The target is a bacterial DUF309 domain-containing protein.

Target sequence: MSTSLDDAIAAFNRGEYFDAAELFERSVAAIDPELKDLAGALNRIAAAMHLRFERGGRQATINLLSQAMLTLDDMKPAKGGIDTERLFDEIYAFTEEVRAVPRDERSGLKHRARIFLERRRAPKINRAK

Starting minibinder: MSRNKELYSELFDKGIASGPEDYDKVIADFVEENSKGASEEEKEALATLAGIARTVIENYHDE

Every structure and outcome here is a computer prediction, not a laboratory measurement.

## Candidate 1

In the starting binder, the first baseline, Asp13 forms a salt bridge with target Arg55, while Thr48 and Ile52 lie against target Glu22 and Glu25. Is predicted binding about equal after Asp13 to Trp, Thr48 to Trp and Ile52 to Tyr?

No, it is far worse. Trp48 and Tyr52 reach target Phe18, but the Arg55 salt bridge and contacts with target Ala60, Asn63 and Gln67 disappear. The added bulk may shift the binder.

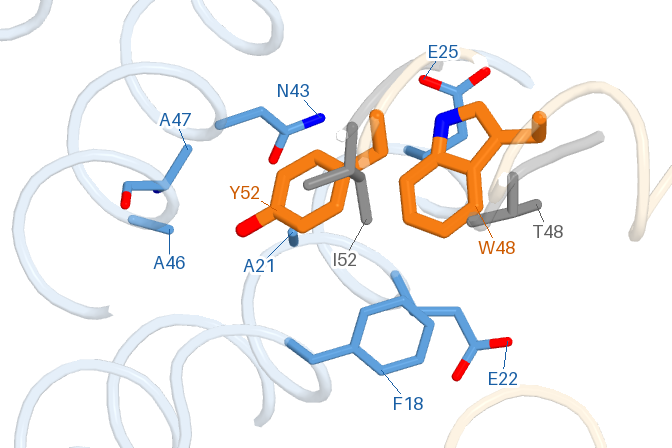
Ile52 to Tyr and Thr48 to Trp, old side chains gray and new orange, with target residues including Phe18, Glu25 and Ala47 in blue. Here and below, any dashes link polar atoms that lie close in one sampled model; a bond that most other predictions lack is treated as absent in the text.

## Candidate 2

Binder Tyr8 touches target Phe18 and His50, and Val56 touches target Leu51. Are Tyr8 to Phe, Thr48 to Ile and Val56 to Tyr together positive, negative or neutral for predicted affinity?

Strongly negative. No reliable binding arrangement emerges, so contacts cannot explain the loss.

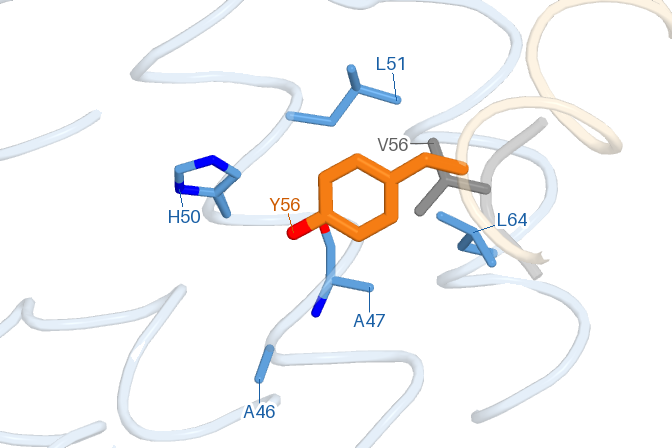
Val56 to Tyr near target Ala47, His50 and Leu51.

## Candidate 3

Binder Tyr60 rests on target Ala60, while Leu49 has no steady partner. Should I expect Asp13 to His, Leu49 to Ile and Tyr60 to Arg to change binding?

Yes, predicted binding is far weaker. The binder's placement becomes uncertain, and no single mutation can be blamed.

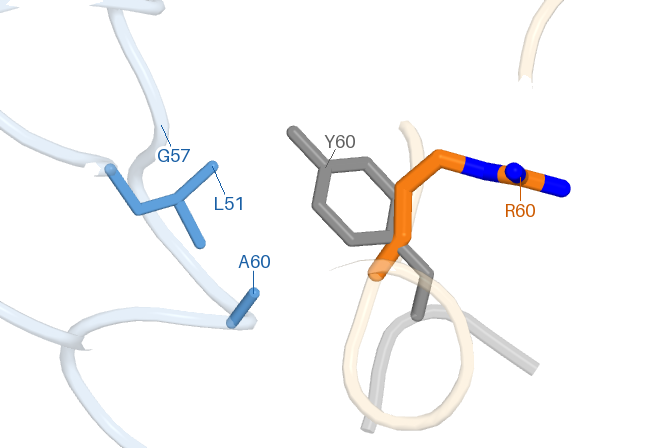
Tyr60 to Arg near target Leu51 and Ala60.

## Candidate 4

Binder Gly19 sits in a loop without steady target contact. Does Gly19 to Glu bind about as well as the baseline?

No, it is predicted to bind far worse. Glu19 also finds no partner, and binder Lys5 even gains a salt bridge to target Glu54. Contacts do not explain this; perhaps the loop needs glycine's flexibility.

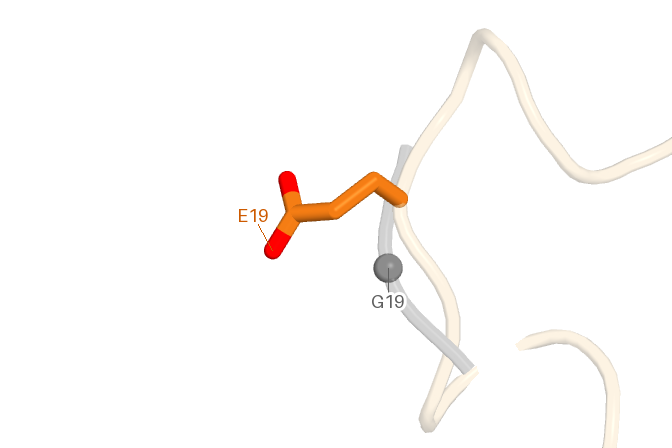
Gly19 to Glu, with no target residue nearby.

## Candidate 5

Binder Tyr8 covers target Phe18 and His50, and Thr48 meets target Glu22, Glu25 and Arg26. How would you rate Tyr8 to Ala, Thr48 to Trp and Leu49 to Asn for affinity?

Strongly negative in the prediction, with no dependable pose. Losing the tyrosine ring or crowding position 48 could contribute.

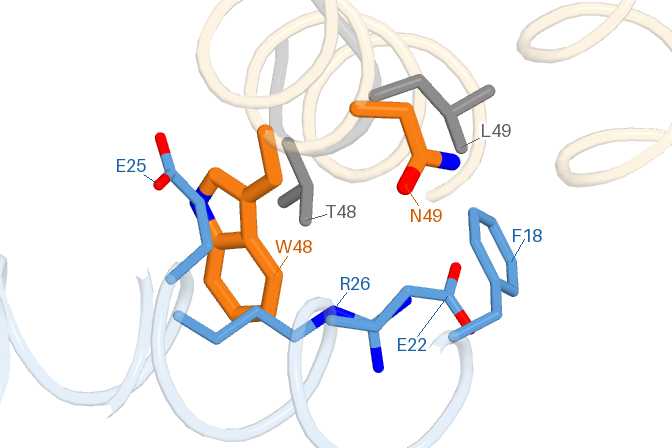
Thr48 to Trp and Leu49 to Asn, overlaid on the baseline pose near target Phe18, Glu22 and Glu25.

## Candidate 6

Binder Lys5 leans on target Phe18, and Asp13 pairs with target Arg55. Should I expect Lys5 to Phe, Asp13 to Gln and Leu49 to Ile to leave binding intact?

No, modelled binding weakens. Phe5 still touches target Phe18, but Gln13 only grazes Arg55, and contacts with target Ala60 and Asn63 vanish. The lost charge pair is one plausible cause.

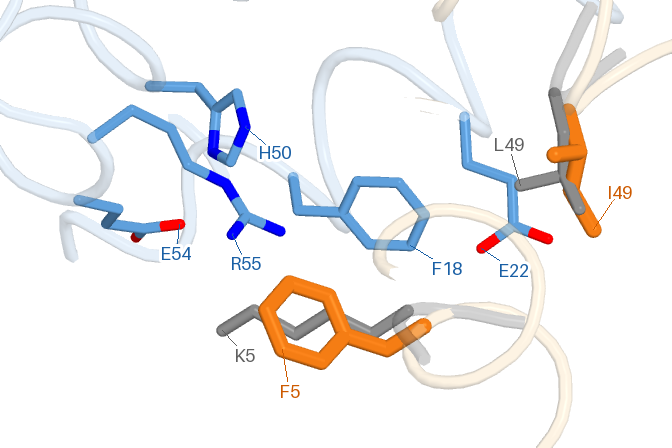
Lys5 to Phe and Leu49 to Ile near target Phe18, Glu22 and His50.

## Candidate 7

Binder Ile52, in helix 3, fits against target Ala21, Glu22 and Glu25. Does Ile52 to Tyr alone roughly match the baseline?

No, predicted binding is far worse, and the pose is unresolved. The ring is probably too large to sit against this target helix.

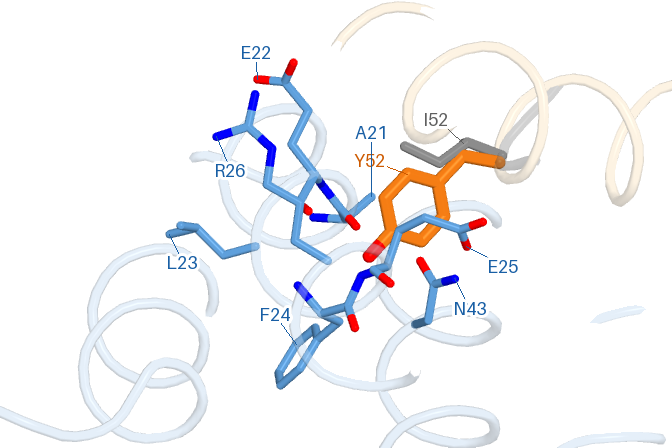
Ile52 to Tyr, overlaid on the baseline pose near target Ala21, Glu22 and Glu25.

## Candidate 8

Binder Thr55 brushes target Arg44 and Leu64, and Val56 meets target Leu51. Do Lys5 to Ile, Thr55 to Phe and Val56 to Phe help, hurt or do neither?

They greatly hurt predicted affinity and leave no trustworthy pose. Adjacent rings may overcrowd helix 3, though position 5 could also matter.

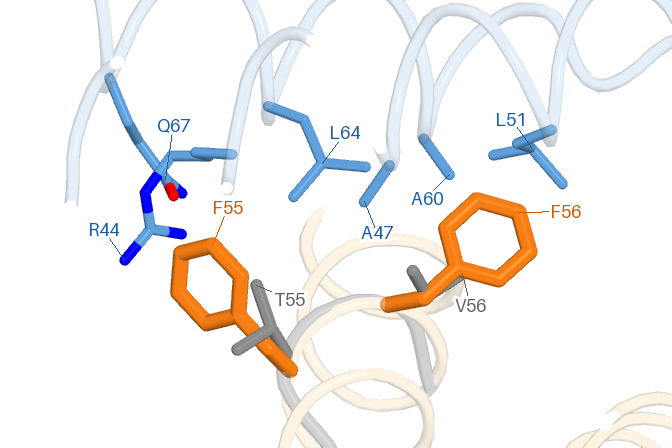
Thr55 to Phe and Val56 to Phe, overlaid on the baseline pose near target Arg44, Leu51 and Leu64.

## Candidate 9

Binder Lys5, in helix 1, lies against target Phe18. Should I expect Lys5 to Glu to change binding?

Yes, predicted binding improves greatly, and this becomes the baseline. Glu5 keeps the Phe18 contact and hydrogen-bonds to target His50, while binder Asn59 gains a backbone hydrogen bond to target Asn63. These bonds apparently outweigh any repulsion from nearby target Glu54.

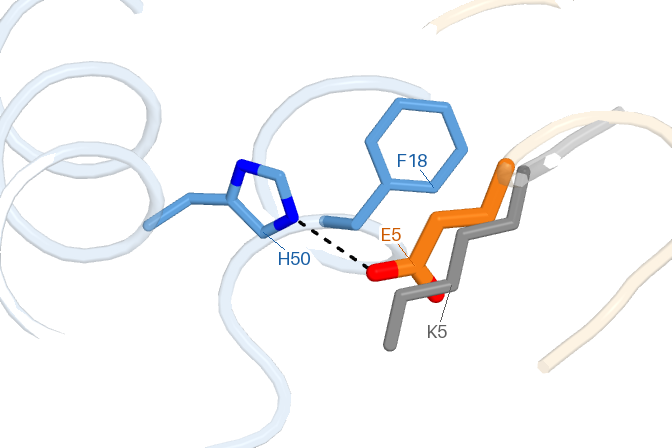
Lys5 to Glu beside target Phe18 and His50.

## Candidate 10

Binder Glu5 bonds to target His50, Phe12 touches target Leu51 and Arg55, and Glu44 forms a salt bridge with target Arg26. Is binding about equal after Glu5 to Val, Phe12 to Lys and Glu44 to Asp?

No, it is computed to be far worse, with no settled placement. Valine cannot make the His50 bond, which may be part of the reason.

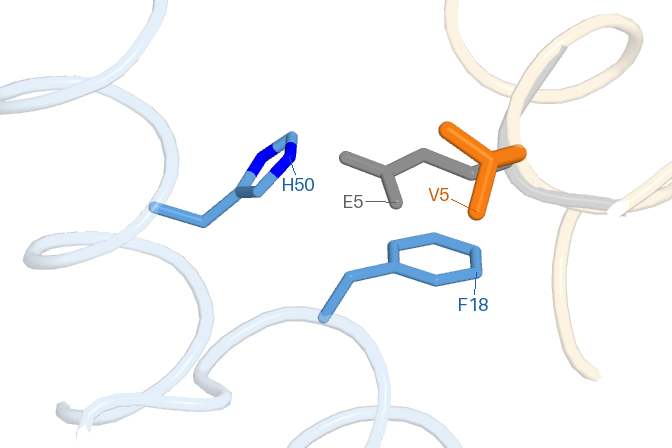
Glu5 to Val, overlaid on the baseline pose beside target Phe18 and His50.

## Candidate 11

Binder Gly51 skims target Glu25, while Glu5 and Glu44 engage target His50 and Arg26. How would you rate Glu5 to Gly, Glu44 to Val and Gly51 to Arg?

Strongly negative for predicted affinity. Arg51 gains a salt bridge to target Glu25, seemingly too little to replace both glutamates' lost interactions.

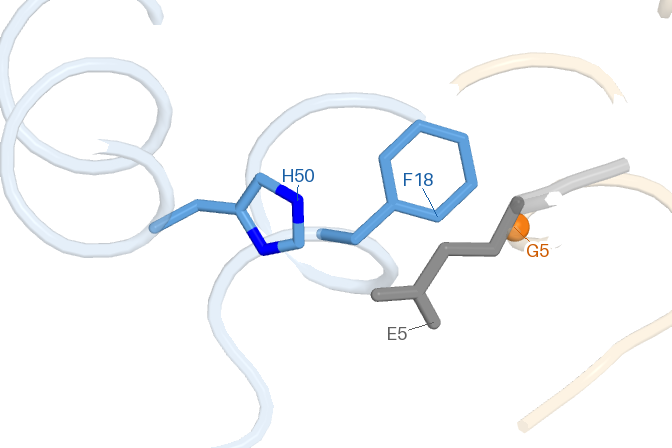
Glu5 to Gly beside target Phe18 and His50.

## Candidate 12

Binder Tyr8 and Phe12 together cover target Phe18, His50, Leu51 and Arg55. Should I expect Tyr8 to Phe, Phe12 to Asp and Gly51 to Leu to change binding?

Yes, modelled binding falls sharply, and the pose is unreliable. A charge beside the target's hydrophobic Leu51 may be costly, as in candidate 10.

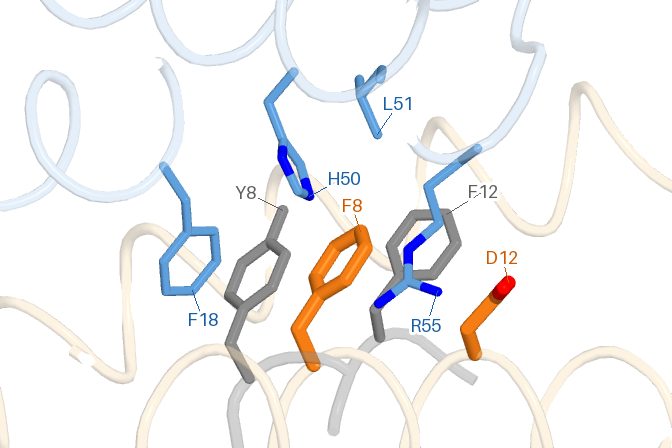
Tyr8 to Phe and Phe12 to Asp near target Phe18, His50, Leu51 and Arg55.

## Candidate 13

Binder Asn59 touches target Asn63 and Leu64 and hydrogen-bonds to target Asn63 and Gln67. Does Asn59 to Phe bind about as well as the baseline?

No, predicted binding is far worse. The ring touches all three residues, but both hydrogen bonds are gone. This partly polar site seems to suit a bulky hydrophobic group poorly.

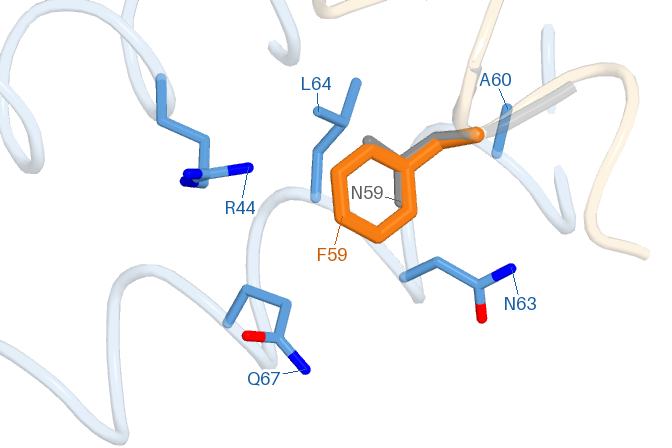
Asn59 to Phe near target Asn63, Leu64 and Gln67.

## Candidate 14

Binder Glu5 reaches target Phe18 and His50. Is Glu5 to Asp positive, negative or neutral for predicted affinity?

Strongly negative. Asp5 keeps the charge and the Phe18 contact but loses the His50 hydrogen bond, probably because it is one carbon shorter.

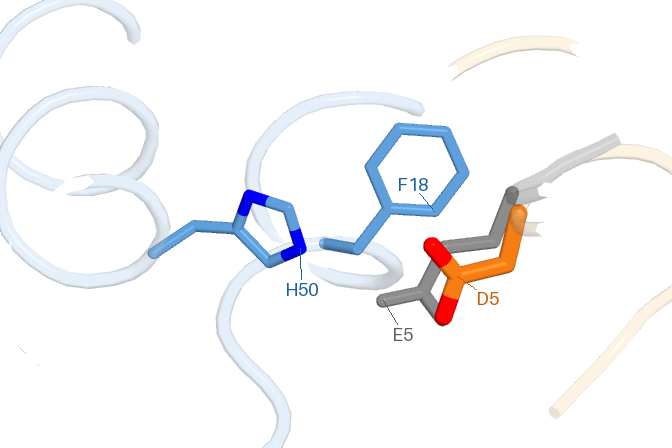
Glu5 to Asp beside target Phe18 and His50.

## Candidate 15

Binder Phe12 rests against target Leu51 and Arg55. Should I expect Phe12 to Trp to leave binding intact?

No, computed binding is far weaker. Trp12 keeps both partners, but binder Tyr60 loses a contact with target Leu51. The contacts explain little; the larger ring may disturb the fit.

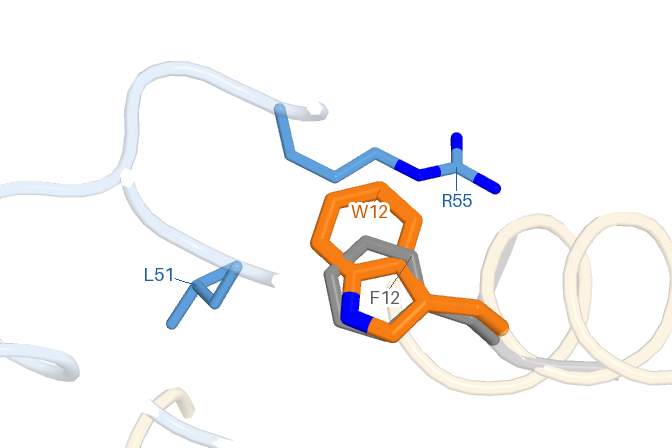
Phe12 to Trp beside target Leu51 and Arg55.

## Candidate 16

Binder Asn4, Glu5 and Asp13 make polar links to target Glu22, His50 and Arg55, respectively. Is binding about equal after Asn4 to His, Glu5 to Tyr and Asp13 to Trp?

No, the prediction is far worse and offers no clear pose. Trading several polar partners for rings may be responsible.

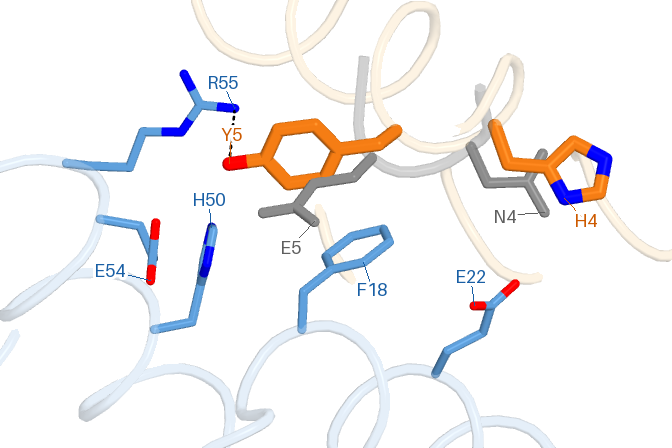
Asn4 to His and Glu5 to Tyr near target Phe18, Glu22 and His50.

## Candidate 17

At the binder's ends, Met1 and Glu63 lack steady partners, and Asp62 grazes target Asn63. How would you rate Met1 to Lys, Asp62 to Met and Glu63 to Asn?

Positive for predicted affinity, so all three join the baseline. The new contacts are faint: Lys1 with target Glu54, Met62 with target Asn63 and Gln67, and binder Asn63 with target Gln59 and Asn63. Binder Asn4 loses its bond to target Glu22. Reduced negative charge might help, but the contacts give no clear explanation.

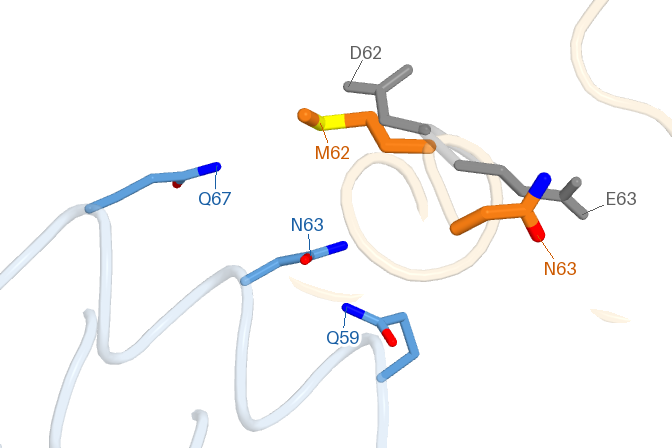
Asp62 to Met and Glu63 to Asn near target Gln59, Asn63 and Gln67.

## Candidate 18

Binder Asn59 still hydrogen-bonds to target Asn63 and Gln67. Should I expect Asn59 to Ala to change binding?

No, predicted binding is about the same, and the baseline stays. Ala59 keeps the backbone bond to target Asn63 and touches target Leu64, while binder Met62 settles against target Gln67. The lost Gln67 hydrogen bond thus appears dispensable here.

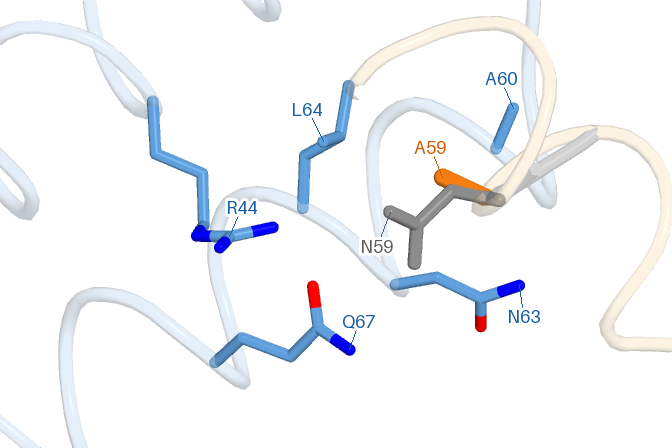
Asn59 to Ala near target Asn63, Leu64 and Gln67.

## What the predictions favor

The best design is candidate 17, carrying Met1 to Lys, Lys5 to Glu, Asp62 to Met and Glu63 to Asn. It is predicted to bind far better than the start.

Final sequence: KSRNEELYSELFDKGIASGPEDYDKVIADFVEENSKGASEEEKEALATLAGIARTVIENYHMN

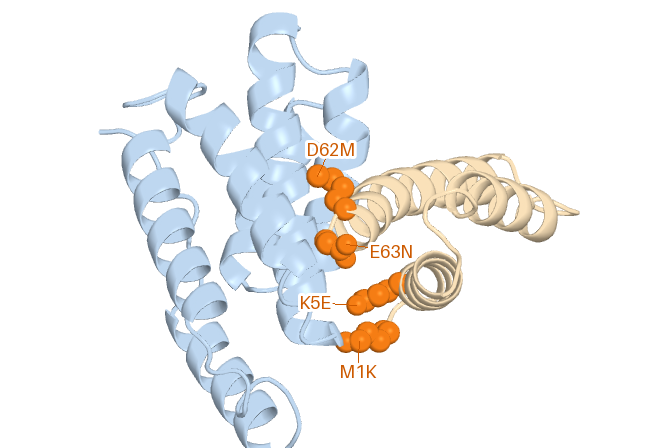
The final complex, target pale blue and binder pale orange, with mutated side chains as orange spheres.

On binder helix 1, the predictions favor Glu5, long enough to hydrogen-bond to target His50, and Phe12 against target Leu51 and Arg55. The best design also keeps aromatic Tyr8 on target Phe18 and His50, and acidic Asp13 and Glu44 opposite target Arg55 and Arg26, though none of these three is tested alone.

On helix 3, compact side chains seem preferred: Thr48 and Ile52 against target Glu22 and Glu25, Val56 on target Leu51, and Asn or Ala at 59, beside Tyr60 on target Ala60. The terminal mutations are favored as a group. The predictions argue against aromatic rings at 52 or 59, tryptophan at 12, a shorter acid at 5, and glutamate in place of the loop's Gly19.